The target was a sigma-70 family RNA polymerase sigma factor from Alistipes sp., possibly just one domain of it. The site was a mostly helical surface with adjoining loops, and the binder was a 75-residue helical minibinder.

Target: MSDNRRIVEALKTGDEETFKEVYTAFCAPLRHYATTILQNEQAAYEVVQDVFTAVWLNRKRLDAAKPLRNYLLRAVHNNSLRLLKYDEARRRREISAAAELHGGWDQEKEVPPPELAPAISRLPEQSRKVLLMSYWENKKNAAIATELSISVRTVETILYKVVKKLRGEIKKK

Starting binder: MTREEIIERAIREAEEVLEEYEGADLDEAEVEELEGYFADALWFVIQLGDYEALRRFVNTEYRRYYELVERYRRR

The two are predicted to dock like this:
């Protein structure tokens, strides 16, 4: 096992070689894990890619005192559950619409790969922090507000606007 | 020991740990110990390369652990 503190501190300073080492070591195991949740290898690949992109973009927020592996496992787990809920809601809406109009609609749109990395990279830094704390670290809005020294209402407003923007971008594609 | 015996033992031990904690009022130190234990167990099962064993563990003992810890973290 690599030295966790050294690895995390190197990531926080922007060491790209260390990031490649972490990615190479963790990508396949994390994809296997995500596949057990999603039962879809392509979706699992995309979840893992999104997690690593977010890790890089928010590297300064990493805690060198805590195992990076455990953070990655939790982030993959939570992002996988989010994708399941999104896909289930979308499928239910499509089935209901088709049943209402006629006895079948044969075109299936596969779940588009989440393009979270480009969308996340375009968010202001605070909005990105709030999104990841809420969705990947599963923190309540009050805890996010306390950690970032902002009001709970501000956290709520940020989440509403960010989620709405991400959903609008997905619908246009 | 065969690979199947190693896996079954790991799953049984994880179940015993969960039974000890599921009725308890956990504190932060206990939650951290559980997280360390189950992250190690999950990583071990991942490394064995047996997809069905991994899927079973993830959907049973690991999921129970995860839900237990997340309830305490949301308080």

All structures and outcomes here were computed, and none was measured at the bench. Each candidate carried swaps in the binder and was compared with the running best, initially the starting design.

The first candidate was W43R. The tryptophan, in helix 2, lay against the target's F26, P29, R69 and L73. The swap was expected to weaken binding greatly. No reliable pose emerged, probably because arginine put a charge into a largely nonpolar patch, next to the target's positive R69.

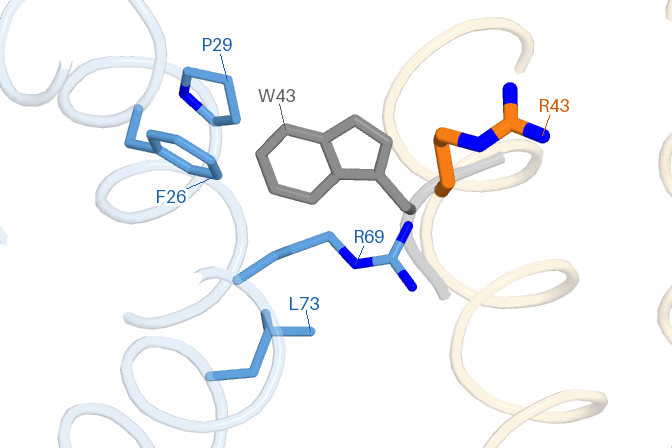
W43R, overlaid on the earlier pose, near target F26, P29, R69 and L73, with the old side chain gray, the new one orange and target residues blue. The close-ups each come from a single predicted structure, whose polar contacts are dashed; only those that persist from model to model count as bonds in the text.

Y62F and Y66F removed hydroxyls from helix 3. Y62 grazed the target's Y33 and H77, while Y66 rested on its R74 and H77 and hydrogen-bonded to N78. Against the running best, predicted binding was inferior. F62 still grazed the same residues, but F66 kept only H77, and binder R55 left target T36. The missing hydrogen bond was a plausible cause, though neither swap was tested alone.

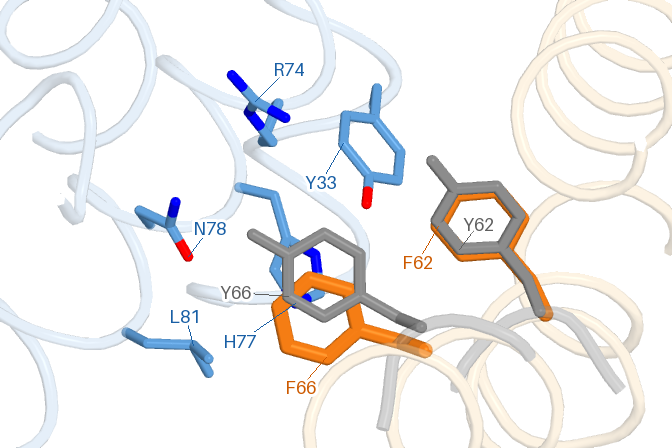
Y62F and Y66F with target Y33, R74, H77, N78 and L81.

Next came R55A with Y66L. R55, in helix 3, lay on the target's T36 and hydrogen-bonded to Q39; Y66 met R74, H77 and N78. This variant was modelled as a far weaker binder, and the complex could not be placed with confidence. Both replacements gave up reach and hydrogen bonding, so either could have been responsible.

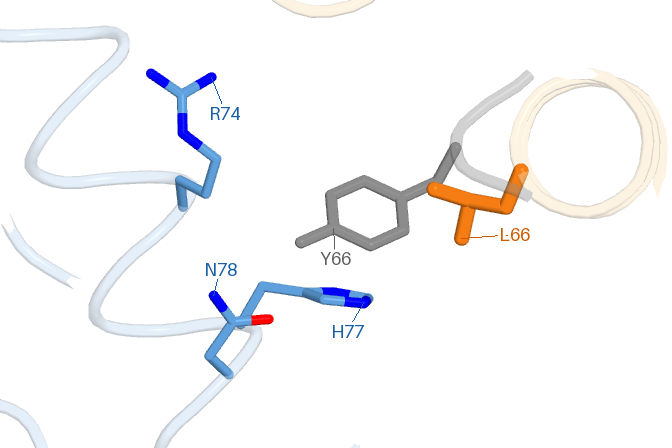
Y66L with target R74, H77 and N78.

F44I changed a helix 2 residue with no consistent target contact. The candidate was predicted to associate more readily and became the running best. I44 made no consistent contact either, but binder E35 gained a salt bridge to target R74, and binder L54 reached target Y33. The benefit seemed indirect, perhaps from a change in how the binder's helices sat together.

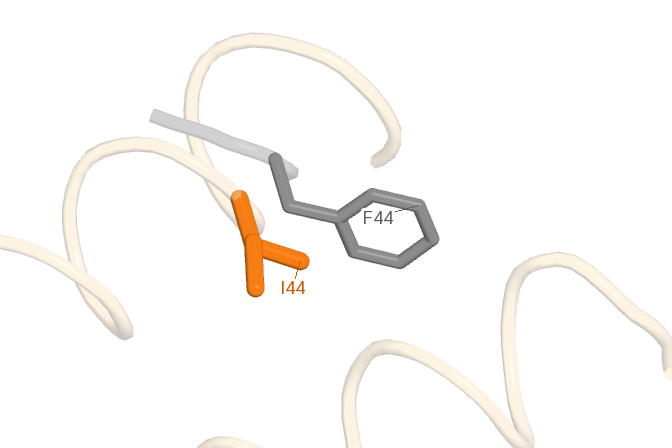
F44I, with no target residue near enough to draw.

E35M and I46A both fell in helix 2, where E35 paired with the target's R74 and I46 covered its P29 and Y33. With these swaps, the target was expected to be held far more weakly. No dependable pose was found. Losing the charge pair, the nonpolar cover or both could have explained it.

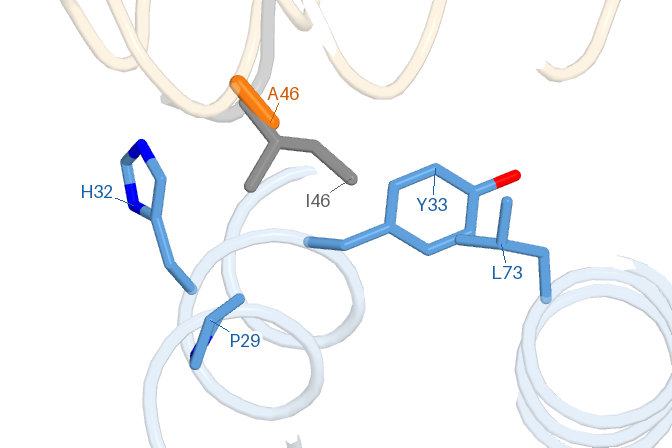
I46A, overlaid on the earlier pose, with target P29, H32, Y33 and L73.

V58L enlarged a helix 3 residue that sat on the target's Y33. It was expected to impair binding severely. Leucine still touched Y33, but binder E70 lost its hydrogen bond to target N138. The longer side chain may have disturbed a close fit and nudged the helix.

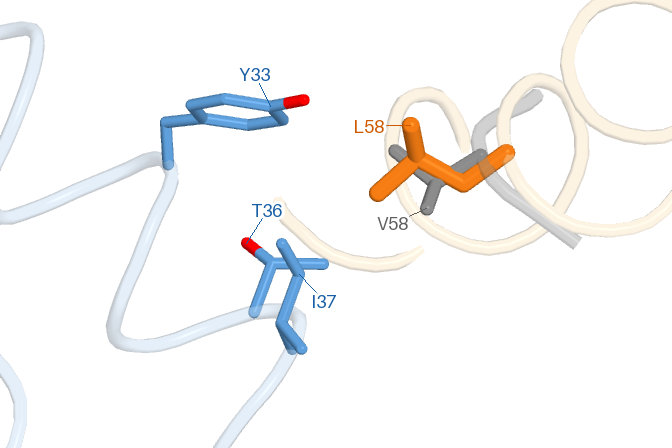
V58L with target Y33, T36 and I37.

G36N was paired with Y51Q. G36, in helix 2, only brushed the target's R69 and N70, and Y51, in helix 3, leaned on T36. Computed binding was superior, so both swaps joined F44I in the running best. N36 hydrogen-bonded to target N70, Q51 merely skimmed H32, T35 and T36, and a salt bridge from binder E32 to target K66 disappeared. The new bond between amides may have helped, but its share could not be separated.

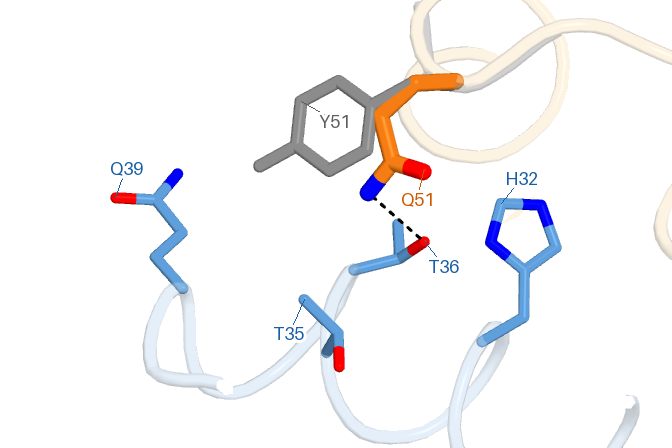
Y51Q with target H32, T35, T36 and Q39.

A39Q lengthened a helix 2 alanine that nestled against the target's N70. The variant was a weaker binder in the model. Glutamine reached target L73 as well, but binder Y66 lost its packing against target N78. Extra bulk here apparently unsettled the fit elsewhere.

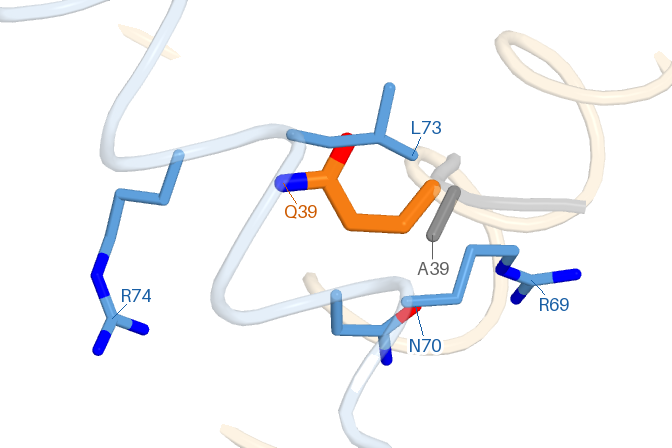
A39Q with target R69, N70, L73 and R74.

Another candidate combined A39L with L54V. A39 touched the target's N70, and L54, in helix 3, spanned H32, Y33 and T36. The pair was predicted to associate less readily. L39 added target L73 and R74, while V54 fell short of H32. Binder L42 also came off target L73, and binder Y66 no longer packed against N78. Crowding at 39 and lost reach at 54 were both possible causes.

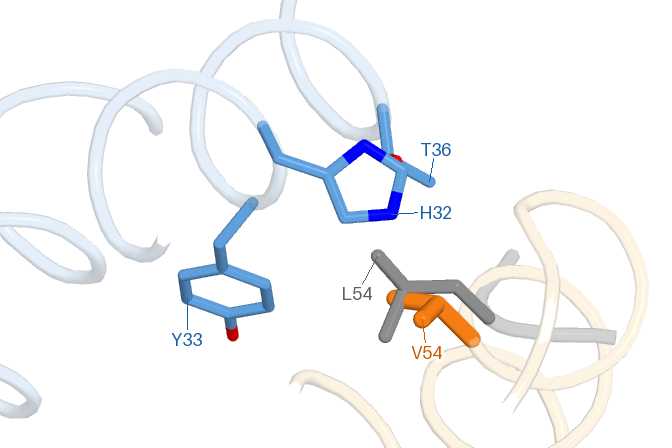
L54V with target H32, Y33 and T36.

Q47T came with Y66K. Q47, in helix 2, grazed the target's P29; Y66 by now lay across H77, N78 and L81 and hydrogen-bonded to N78 and N138. The modelled hold on the target became much looser. T47 had no lasting contact, and K66 only brushed H77, N78 and N138. Despite some new contacts elsewhere, binder N36 and E70 lost their hydrogen bonds. A flexible lysine probably could not replace the ring and hydroxyl, although Q47T may have contributed.

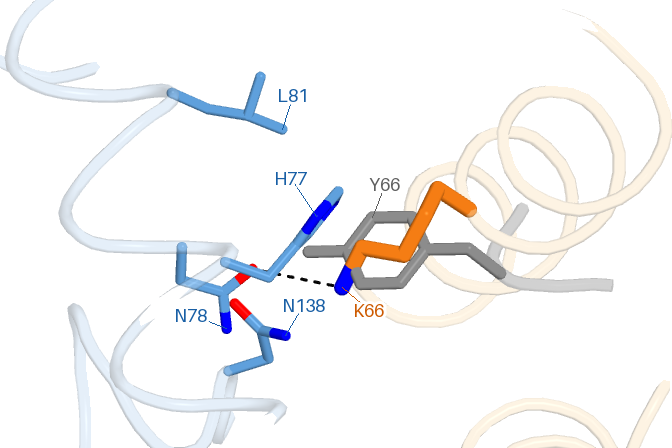
Y66K with target H77, N78, L81 and N138.

Q51M and R74K altered helix 3, where Q51 skimmed the target's H32, T35 and T36, and the binder's R74 rested on target K140. They were expected to weaken binding. M51 settled onto H32 and T36, and K74 exchanged packing on K140 for a backbone hydrogen bond, while binder Y66 lost packing against target N78. The contacts did not single out a cause.

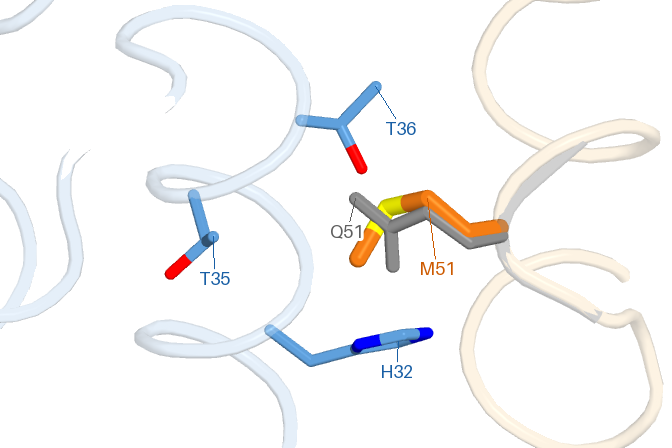
Q51M with target H32, T35 and T36.

L54V was then tried alone, shortening the leucine that spanned the target's H32, Y33 and T36. Predicted binding was inferior to that of the running best. Valine again missed H32, and binder Y66 again lost packing against target N78. This swap was enough to do harm by itself, suggesting that leucine's length mattered.

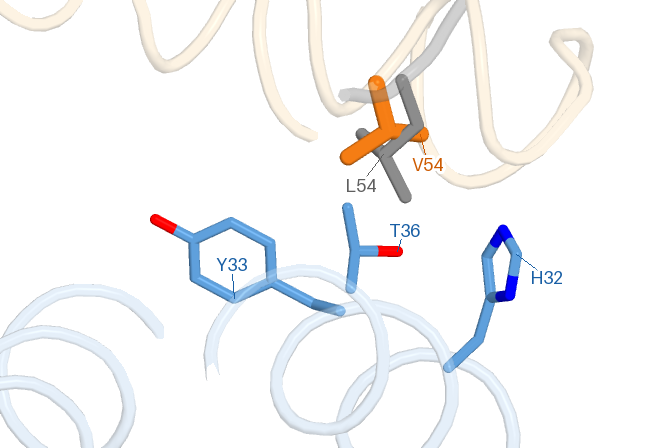
L54V on its own with target H32, Y33 and T36.

G49A added a methyl group to a loop glycine that brushed the target's H32. The variant was computed to bind about as well as the running best and was not kept. A49 had no regular target contact. Binder L54 lost packing on target Y33, as did Y66 on N78, so such losses did not always carry a penalty.

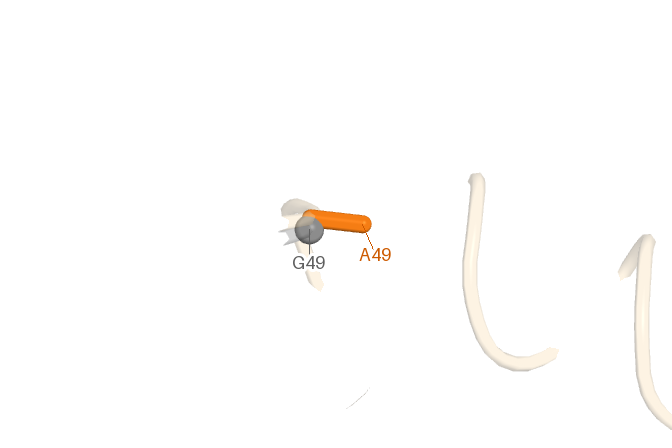
G49A, with no target residue within drawing range.

L42F and I46T changed helix 2, where L42 contacted the target's Y33 and L73, and I46 its P29 and Y33. The candidate was predicted to associate far less readily. The binder shifted: F42 kept the same partners, but T46 retained only P29. Other contacts formed, yet binder N36 lost its bond to target N70, and L54 left H32 and Y33. A bulkier ring beside a smaller, polar residue likely suited this nonpolar patch poorly.

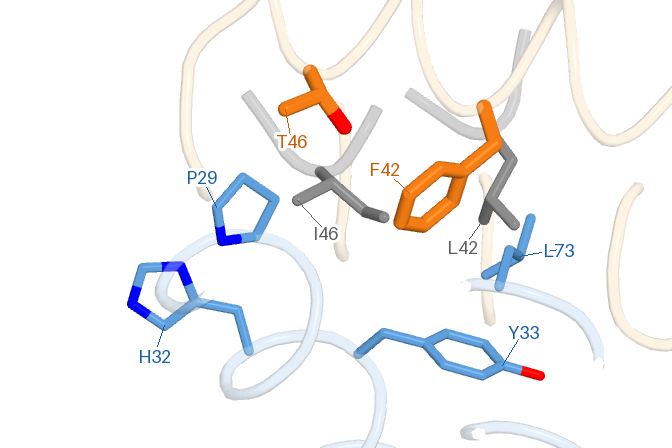
L42F and I46T with target P29, H32, Y33 and L73.

A39F put a ring in place of the alanine against the target's N70. The target was expected to be held more weakly. F39 added target L73, but binder Y66 lost its packing on H77 and N78 and its hydrogen bond to N78. Polar and nonpolar replacements had both fared worse here, which pointed to size as the problem.

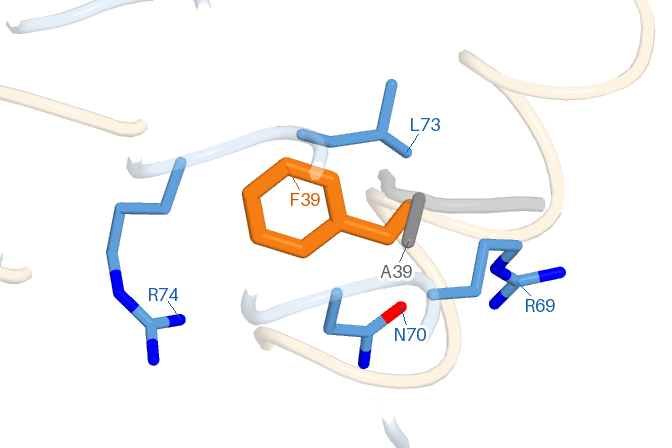
A39F with target R69, N70, L73 and R74.

Q51A trimmed the glutamine that lightly touched the target's H32, T35 and T36. It was expected to leave binding about as it was, and the running best stayed. Alanine made no persistent contact, which suggested that the glutamine contributed little directly.

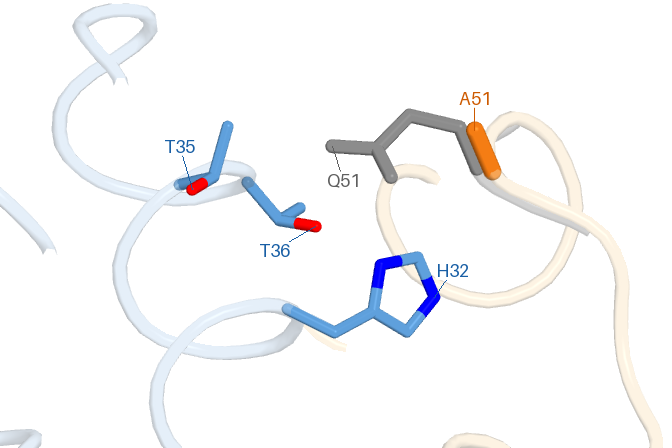
Q51A with target H32, T35 and T36.

G49E was combined with R55Y. G49 grazed the target's H32, and R55 lay on T36. Modelled binding was far inferior. E49 found no stable partner, while Y55 contacted target T36 and Q39 and hydrogen-bonded to Q39. The binder moved, gaining other contacts but pulling its A39 off target N70 and its L54 off Y33. Either swap might have driven that displacement.

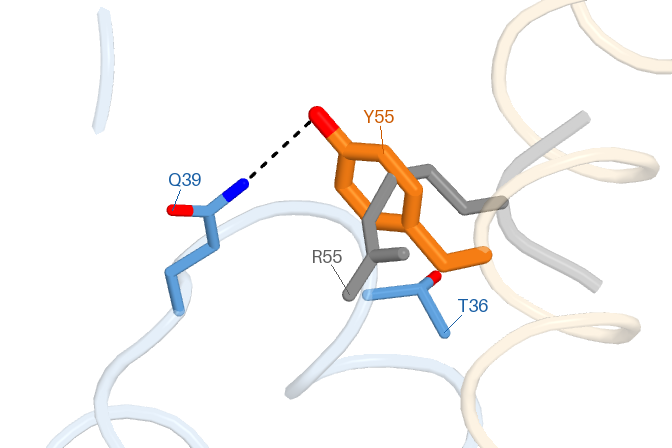
R55Y with target T36 and Q39.

The best design overall carried G36N, F44I and Y51Q. It was predicted to bind far better than the start, with a confidently modelled interface.

Final binder: MTREEIIERAIREAEEVLEEYEGADLDEAEVEELENYFADALWIVIQLGDQEALRRFVNTEYRRYYELVERYRRR

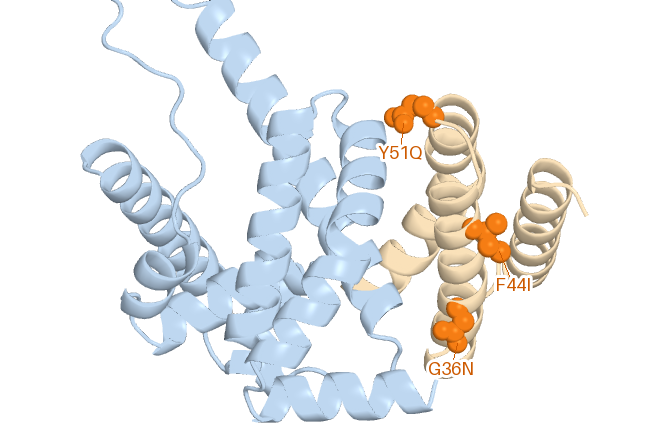
The final complex, with the target pale blue, the binder pale orange and the side chains changed from the start as orange spheres.

The predictions favored a fitted nonpolar center: binder W43 against the target's F26, P29, R69 and L73, with L42, I46, L54 and V58 around target Y33. Position 54 preferred leucine to valine, and 58 the reverse. Position 39 needed to stay small, and tyrosine at 66 supplied both a ring for target H77 and L81 and hydrogen bonding to N78 and N138, although it was never swapped alone.

Around this center, the favored design paired binder E35 and D40 with the target's R74 and R69, bonded N36 to target N70 and E70 to target N138, and kept R55 on target T36. Isoleucine beat phenylalanine at 44, away from the target, while 49 and 51 tolerated alanine. The predictions argued against charge at 43, added bulk at 39 or 58, and combinations that shortened I46 or replaced R55 or Y66. Extra contact at a swapped residue was no guarantee of tighter predicted binding.